The starting design was a 72-residue minibinder with four strands and a long helix, set against a bacterial small heat shock protein (SHSP) domain-containing protein.

Target sequence: MIKFKSKKSIDDEIIRLLAGFSQMHLPALMDELNKWHPPVDVIEVEDKLIIIAEIAGMSIENIKITQNEDIITIQGTREETTGKTAPVFHHMEINYGPFERNIKIPTYFVDGKINAKYRNGFLQIEIERAEITIRKIEIE

Starting design: HSRRVEIVFDLPALGVRVRAITELTDDGVSYSIRFDRGGQRIERDVEDAAEFRRLVRLVRRAKPFFDRLARQ

Predicted starting complex, target first:
């Protein structure tokens, strides 16, 4: 006797249940639950904007920082190391998997120089204020 | 010698309680997830620890999202 079982992702089934309970549109719910969002501070000091994101347990090459106009995007994936044992789970609050933060910055930092460093589980992005060029405009 | 440990999430905006269940028996560890809404109960066996981790994190992300919607 041969048994074949087509297996749907249990993740999809759980999301469908939550969508059903909430009467939400399924794709919108999937987009919301697809990624976790690291905590972020945005601080302006003198002529610099400092963005600090709490993202422990990462290798720097697995964090991607991009800018589109006045939006800075921090994204990546935090992988959990799992053993072969079957643990008993008492409490689970740490986020793993894909993450993303989109940060709107003040317009006077959009063209500024950006530097980033990652230390002790914190990603720090420093943006210098854009240089201002003053030109005298002649009449006629 | 058996133990049953539950991680419980309340989603009051949906009227739902979610129980993520680990059960240790002489035969090993088994995982399941249960949704209770009024008199309705939906329960699924979960194949392994990796799948259980993903499901619990998914539900945990859902809670603050639905809690915010309830306040609108």
């Amino acid at each position: 006797m041969i048994k074949f079982k087509s297996k749907k992702s249990i993740d999809d089934e759980i999301i469908r249940l939550l969508a059903g309970f909430s009467q939400m549109h399924l794709p919108a719910l999937m987009d919301e639950l697809n990624k976790w969002h690291p905590p972020v501070d945005v601080i302006e000091v003198e002529d610099k904007l400092i963005i600090i994101a709490e993202i422990a347990g990462m290798s720097i090459e697995n964090i991607k920082i991009t800018q589109n106009e006045d939006i800075i995007t921090i994204q990546g994936t935090r992988e959990e190391t799992t053993g072969k044992t079957a643990p008993v789970f008492h409490h689970m609050e740490i986020n793993y998997g894909p993450f993303e933060r989109n940060i709107k910055i003040p317009t006077y930092f959009v063209d500024g120089k950006i530097n980033a460093k990652y230390r002790n589980g914190f990603l720090q992005i420093e943006i210098e204020r854009a240089e201002i060029t003053i030109r005298k405009i002649e009449i006629e | 010698h058996s133990r049953r440990v539950e991680i419980v999430f309340d989603l009051p905006a949906l009227g739902v309680r979610v129980r993520a269940i680990t059960e240790l028996t002489d035969d090993g560890v088994s995982y399941s997830i249960r949704f209770d809404r009024g008199g309705q109960r939906i329960e699924r066996d979960v194949e392994d620890a990796a799948e259980f981790r993903r499901l619990v994190r998914l539900v945990r992300r859902a809670k603050p999202f639905f809690d915010r919607l309830a306040r609108q």

Its strands and helix lay against two main target regions: a largely helical, hydrophobic stretch from I10 to L33, and a loop from E80 to Y96. All structures and binding effects here are a prediction model's plausible guesses, not measurements.

## Round 1

R4T/R53A/R60Q replaced three binder arginines. R4 had no stable contact, R53 touched target T82, F89 and M92 and salt-bridged E80, and R60 hydrogen-bonded to target N95 and the E93 backbone.

Think of this set as a predicted upgrade to binding; it became the working design. A53 kept only target F89, Q60 kept E93, and binder R57 gained target M92. Shortening residue 53 may have relieved crowding, though no substitution was tested alone.

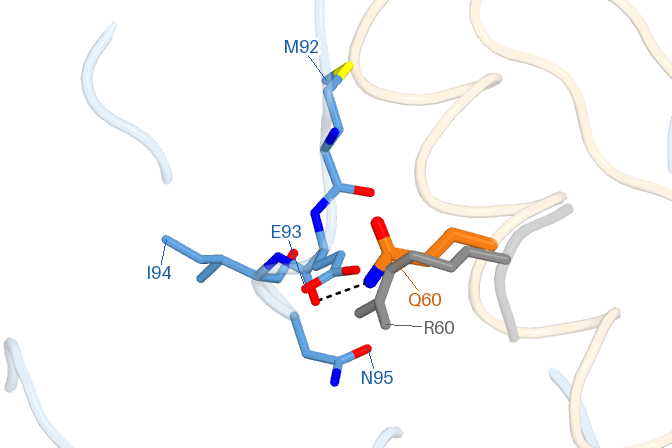
R60Q near target E93 and N95, with the old side chain gray, the new orange and target residues blue. Throughout, dashed lines are the polar contacts of just the one model drawn; the text counts only contacts that most of the models share.

## Round 2

Next came R44L/A53S/R61Y. R44 touched target I10 and salt-bridged E13, A53 touched target F89, and R61 lay against target W36 and hydrogen-bonded to the L33 backbone.

For this trio, predicted binding was lower, and it was dropped. L44 shifted to target I14, S53 hydrogen-bonded to E80, and Y61 met W36 and N95. Losing the arginines' polar bonds may have outweighed these gains.

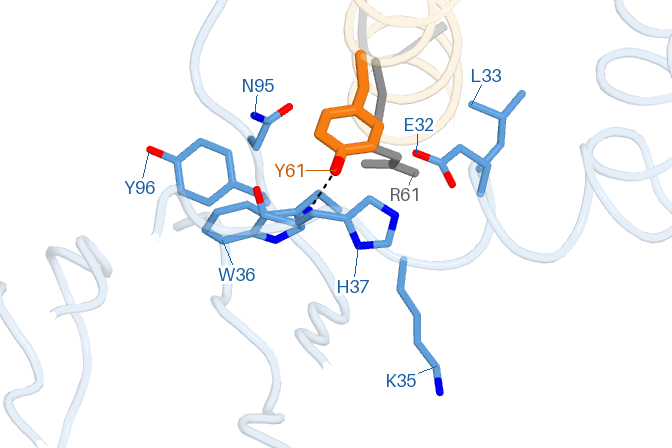
R61Y with target L33, W36 and N95.

## Round 3

R44I/A53I/R68V revisited R44, beside target I10 and E13, and A53, on target F89. It also replaced R68, which salt-bridged target E32.

Probably, this left the binder holding the target less tightly in the model, so it was discarded. I44 touched target I14, V68 lost contact, and I53 spread to target E80, M92 and Y96. Binder R57 lost its salt bridge to target E80, perhaps crowded by the isoleucine.

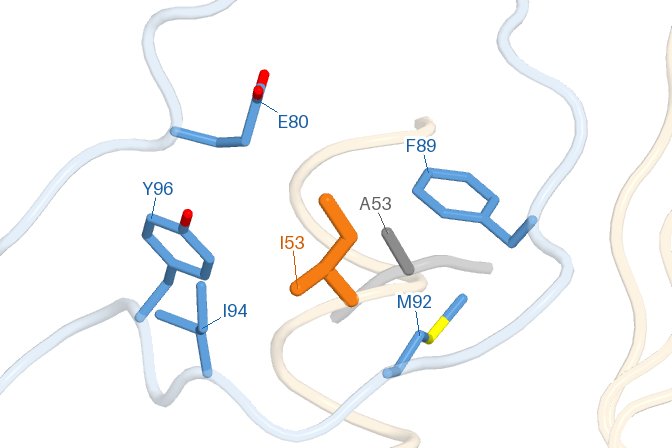
A53I with target E80, F89, M92 and Y96.

## Round 4

I7L/T22Q changed two strand residues: I7 ran along target F89 to M92, and T22 touched target V88.

Think of the pair as neutral for predicted binding; it was not kept. L7 lost target H91, while Q22 hydrogen-bonded to the F89 backbone. Gain and loss may have cancelled.

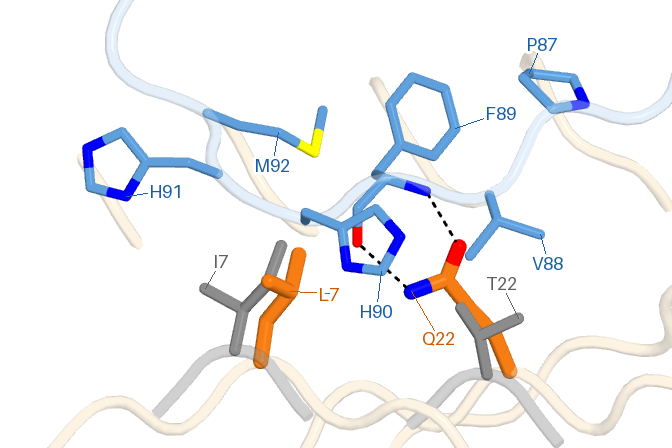
I7L/T22Q along target V88 to M92.

## Round 5

In I42Q/R57Y, the original I42 rested on target L17. R57 salt-bridged target E80, touched M92 and Y96, and hydrogen-bonded to the I94 backbone.

For this pair, computed binding was lower, and it was rejected. Q42 still met target L17. Y57 kept the packing but neither polar bond, a plausible cost, since tyrosine has no positive charge to offer a glutamate.

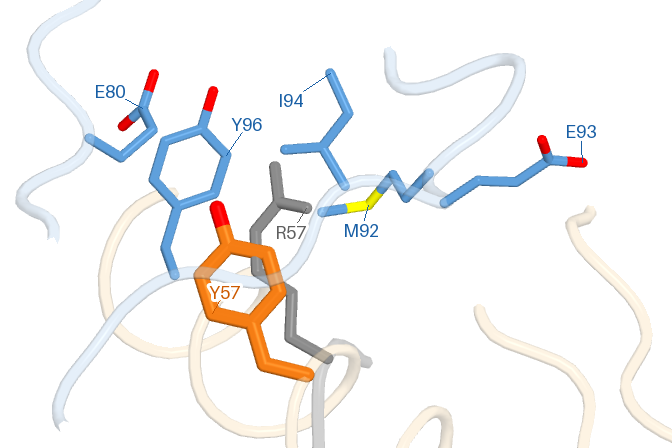
R57Y with target E80, M92, I94 and Y96.

## Round 6

V16L/R44F altered V16, on target F21, and R44, which touched target I10 and salt-bridged E13.

Probably, the modelled binder held on just as tightly, and the working design stood. L16 stayed on target F21, and F44 covered target F4, I10, E13 and I14. This broad packing, which leucine and isoleucine had not achieved, may have made up for the salt bridge.

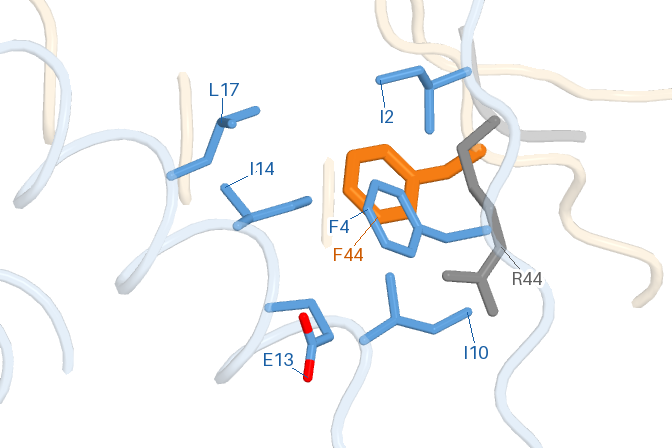
R44F with target F4, I10, E13 and I14.

## Round 7

V16I/L58M exchanged hydrophobic side chains: V16 touched target F21, and helix residue L58 touched target I15.

Think of this as a neutral change in expected binding, and it was not adopted. I16 kept target F21, while M58 added D11 and L33. Both sites seemed to tolerate conservative swaps.

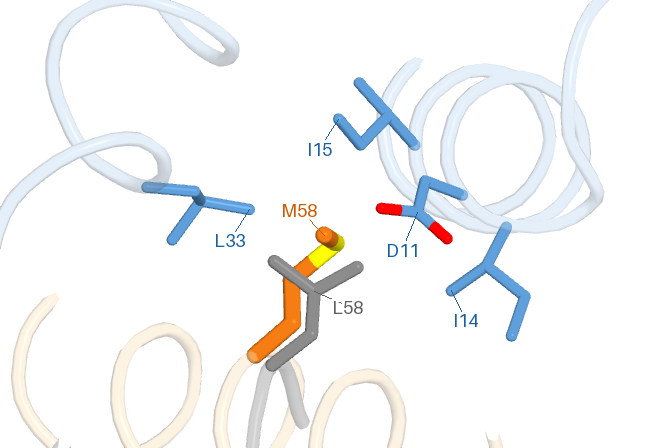
L58M with target D11, I15 and L33.

## Round 8

I7Q/T22E/L58I replaced I7, along target F89 to M92, T22, on target V88, and L58, on target I15.

For these substitutions, predicted binding was lower, and they were dropped. Q7 and E22 both hydrogen-bonded to the target loop's backbone, and I58 added target D11. The new bonds may not have repaid the cost of removing water from polar groups at a hydrophobic surface.

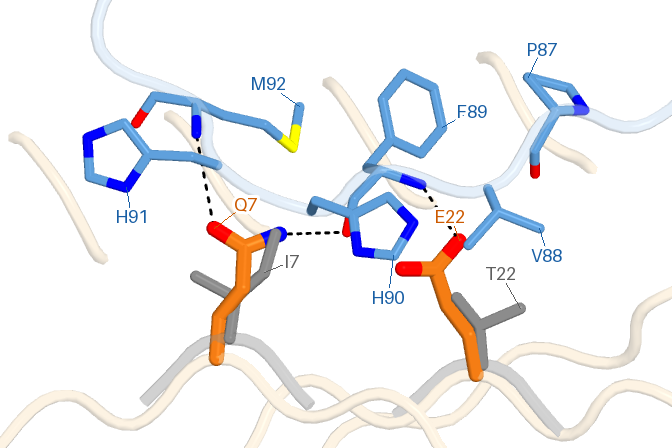
I7Q/T22E beside target V88, F89, H90 and M92.

## Round 9

I7L/T22Q/L69R repeated the substitutions facing target V88 to M92 and added one at L69, which only grazed target M24.

Probably, predicted binding stayed just as tight, so nothing was carried forward. L7 and Q22 behaved as before, and R69 settled against target M24. Comparison with round 4 suggested that L69R mattered little.

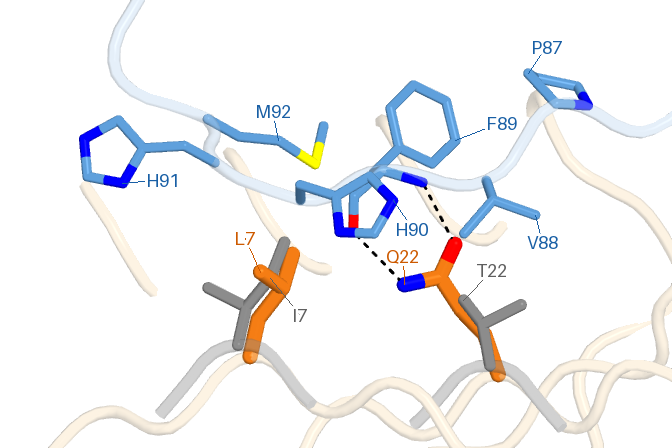
I7L/T22Q against target V88 to M92.

## Round 10

T22Q/L24K/E51Q changed T22 and L24, both on target V88, and E51, on target I10.

Think of the trio as a modelled upgrade to binding; it became the working design. Q22 again bonded to the target F89 backbone, while K24 and Q51 kept their predecessors' partners. The added net positive charge may have suited a target with acidic D11 and E13 near binder residue 51.

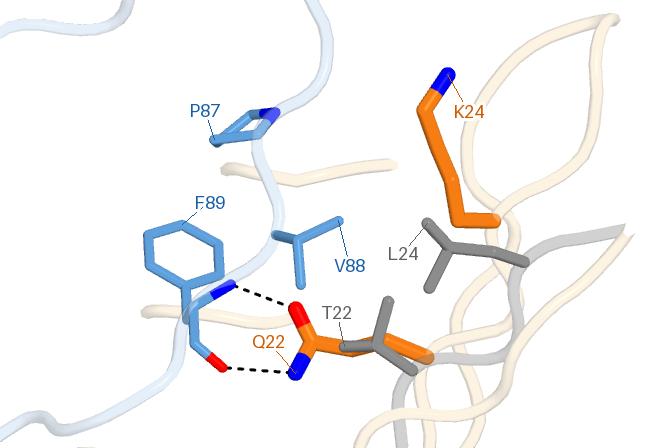
T22Q/L24K with target P87, V88 and F89.

## Round 11

In R37H/P64E, the original R37 lay on target F21 and hydrogen-bonded to its backbone, while P64 had no stable contact.

For this pair, expected binding was higher, and both were kept. H37 retained only the packing, E64 made no lasting contact, and binder R61 gained a hydrogen bond to target N95. Removing proline may have regularized the helix, though the substitutions were not separated.

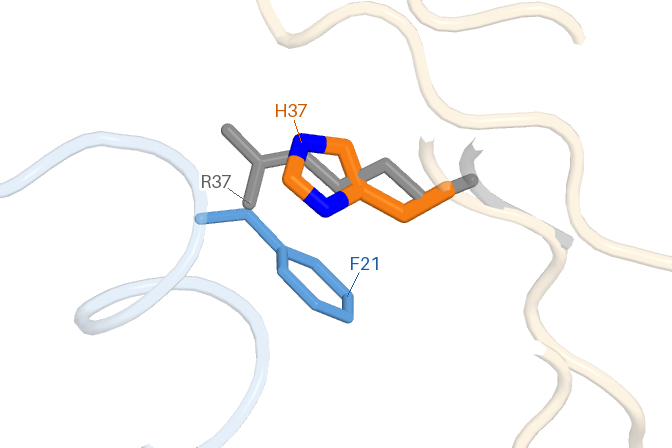
R37H beside target F21.

## Round 12

L11E/R61P/R68H came next. L11 brushed target L18, R61 touched target W36 and hydrogen-bonded to N95 and the L33 backbone, and R68 salt-bridged target E32.

Probably, this left the binder holding far less tightly in the prediction, and it was discarded. No reliable bound arrangement emerged, so new contacts could not be read. Proline could have disrupted the helix, and glutamate would be poorly suited to a hydrophobic site.

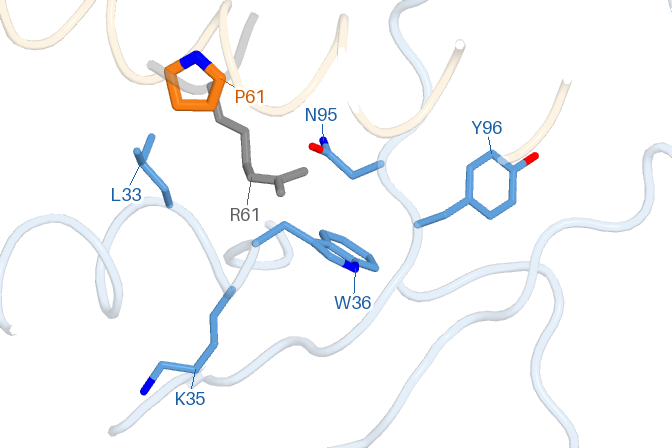
R61P with target L33, W36 and N95.

## Round 13

R54Y/F66M replaced R54, salt-bridged to target D11, and F66, which covered target S22, M24 and L29.

Think of these as a computed downgrade to binding; neither was kept. Y54 touched target D11 without pairing charges, and M66 reached only M24. Either the lost salt bridge or the poorer fit could have been responsible.

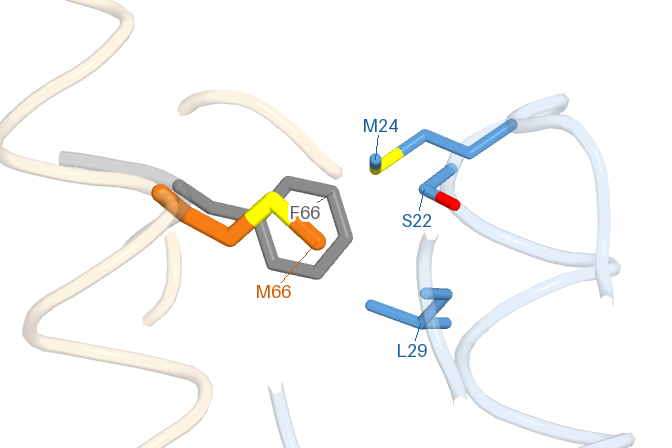
F66M with target S22, M24 and L29.

## Round 14

I42V/F52M trimmed I42, on target L17, and F52, on target F89.

For this pair, predicted binding was steady, and the working design stood. Both new residues kept the same partners, suggesting that neither site needed its original bulk.

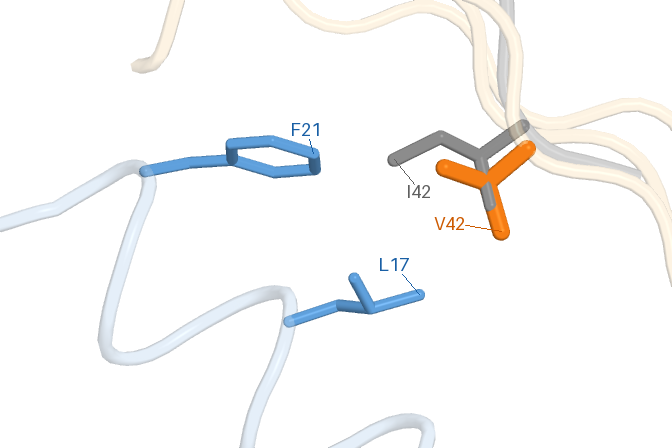
I42V near target L17 and F21.

## Round 15

V16A/R57W changed V16, on target F21, and R57, which salt-bridged target E80 and engaged M92, I94 and Y96.

Probably, the modelled binder held the target less tightly, and the pair was rejected. A16 still touched target F21. W57 kept the bond to the target I94 backbone but, like tyrosine, lost the salt bridge, which pointed to charge as the missing feature.

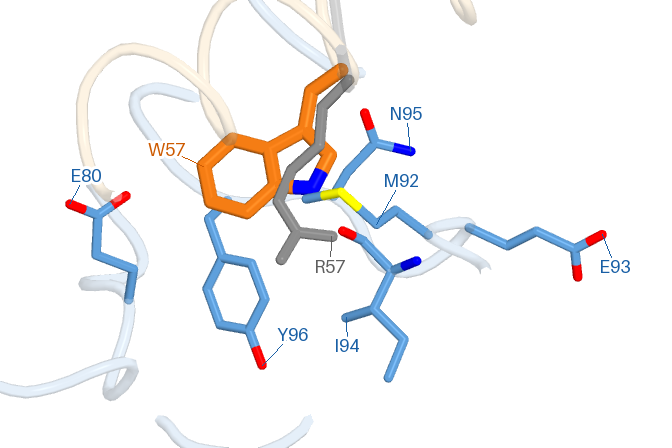
R57W with target E80, M92, I94 and Y96.

## Round 16

A53K/F66W enlarged A53, on target F89, and F66, on target S22, M24 and L29.

Think of this as a downgrade in predicted binding; it was dropped. K53 salt-bridged target E80 and touched M92, while W66 added target L18. Binder R57 lost target M92, hinting at crowding, but the richer contacts did not readily explain the decline.

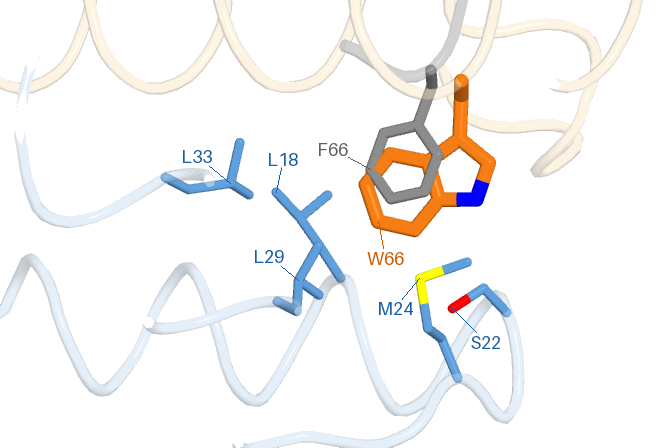
F66W with target L18, S22, M24 and L29.

## Round 17

F52A/V59M altered F52, on target F89, and V59, which had no stable contact.

For this pair, computed binding was higher, and it became the working design. A52 only skimmed target F89, and M59 brushed I14 and L18, while binder L58 gained target I14 and L33. Redistributing bulk may have let the helix seat more closely.

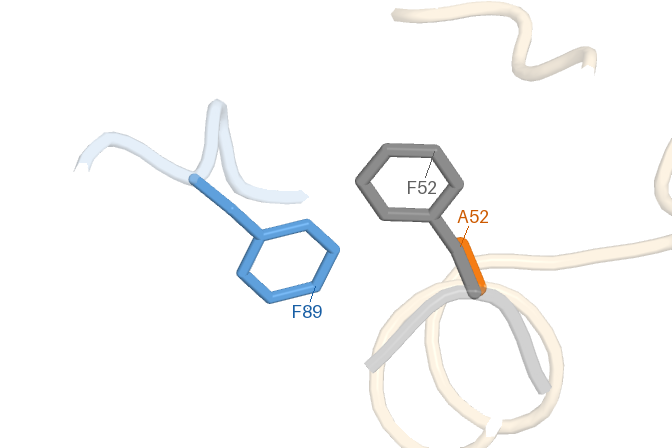
F52A beside target F89.

## What the target wants

The best design came from round 17 and carried R4T/T22Q/L24K/R37H/E51Q/F52A/R53A/V59M/R60Q/P64E. Its interface was modelled confidently, and its predicted binding was far better than the start's.

Final design: HSRTVEIVFDLPALGVRVRAIQEKTDDGVSYSIRFDHGGQRIERDVEDAAQAARLVRLMQRAKEFFDRLARQ

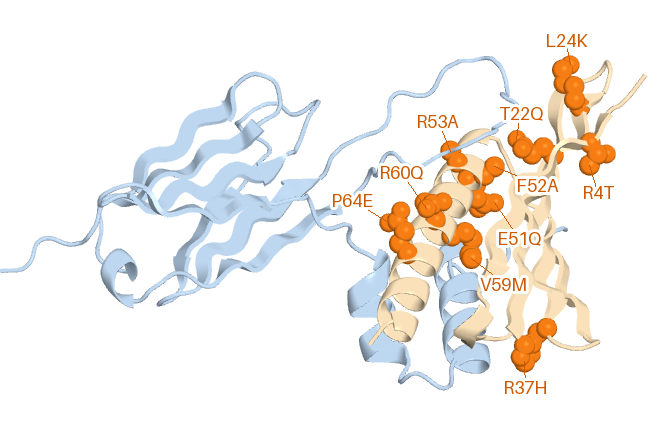
The final complex, target pale blue and binder pale orange, with side chains that differ from the start as orange spheres.

The predictions favored hydrophobic cover for the target's helical region: binder L14, V16 and F35 around target F21, binder L55 and L58 along target I10 to I15, and binder F65 and F66 over target M24 and L29. Along the target loop, they favored a hydrophobic residue at binder position 7 and small ones at 52 and 53, and accommodated glutamine at 22, bonded to the target F89 backbone.

They also favored keeping binder R57 for target E80 and, less directly, R61 for the target L33 backbone, R54 for target D11 and R68 for target E32. Binder position 44 accepted arginine or phenylalanine.

Because substitutions came in groups, the cautions are tentative. The predictions argued against aromatics at binder position 57, anything larger than alanine at 53, replacing F66, and proline in the helix. Extra contacts alone were no assurance of better predicted binding.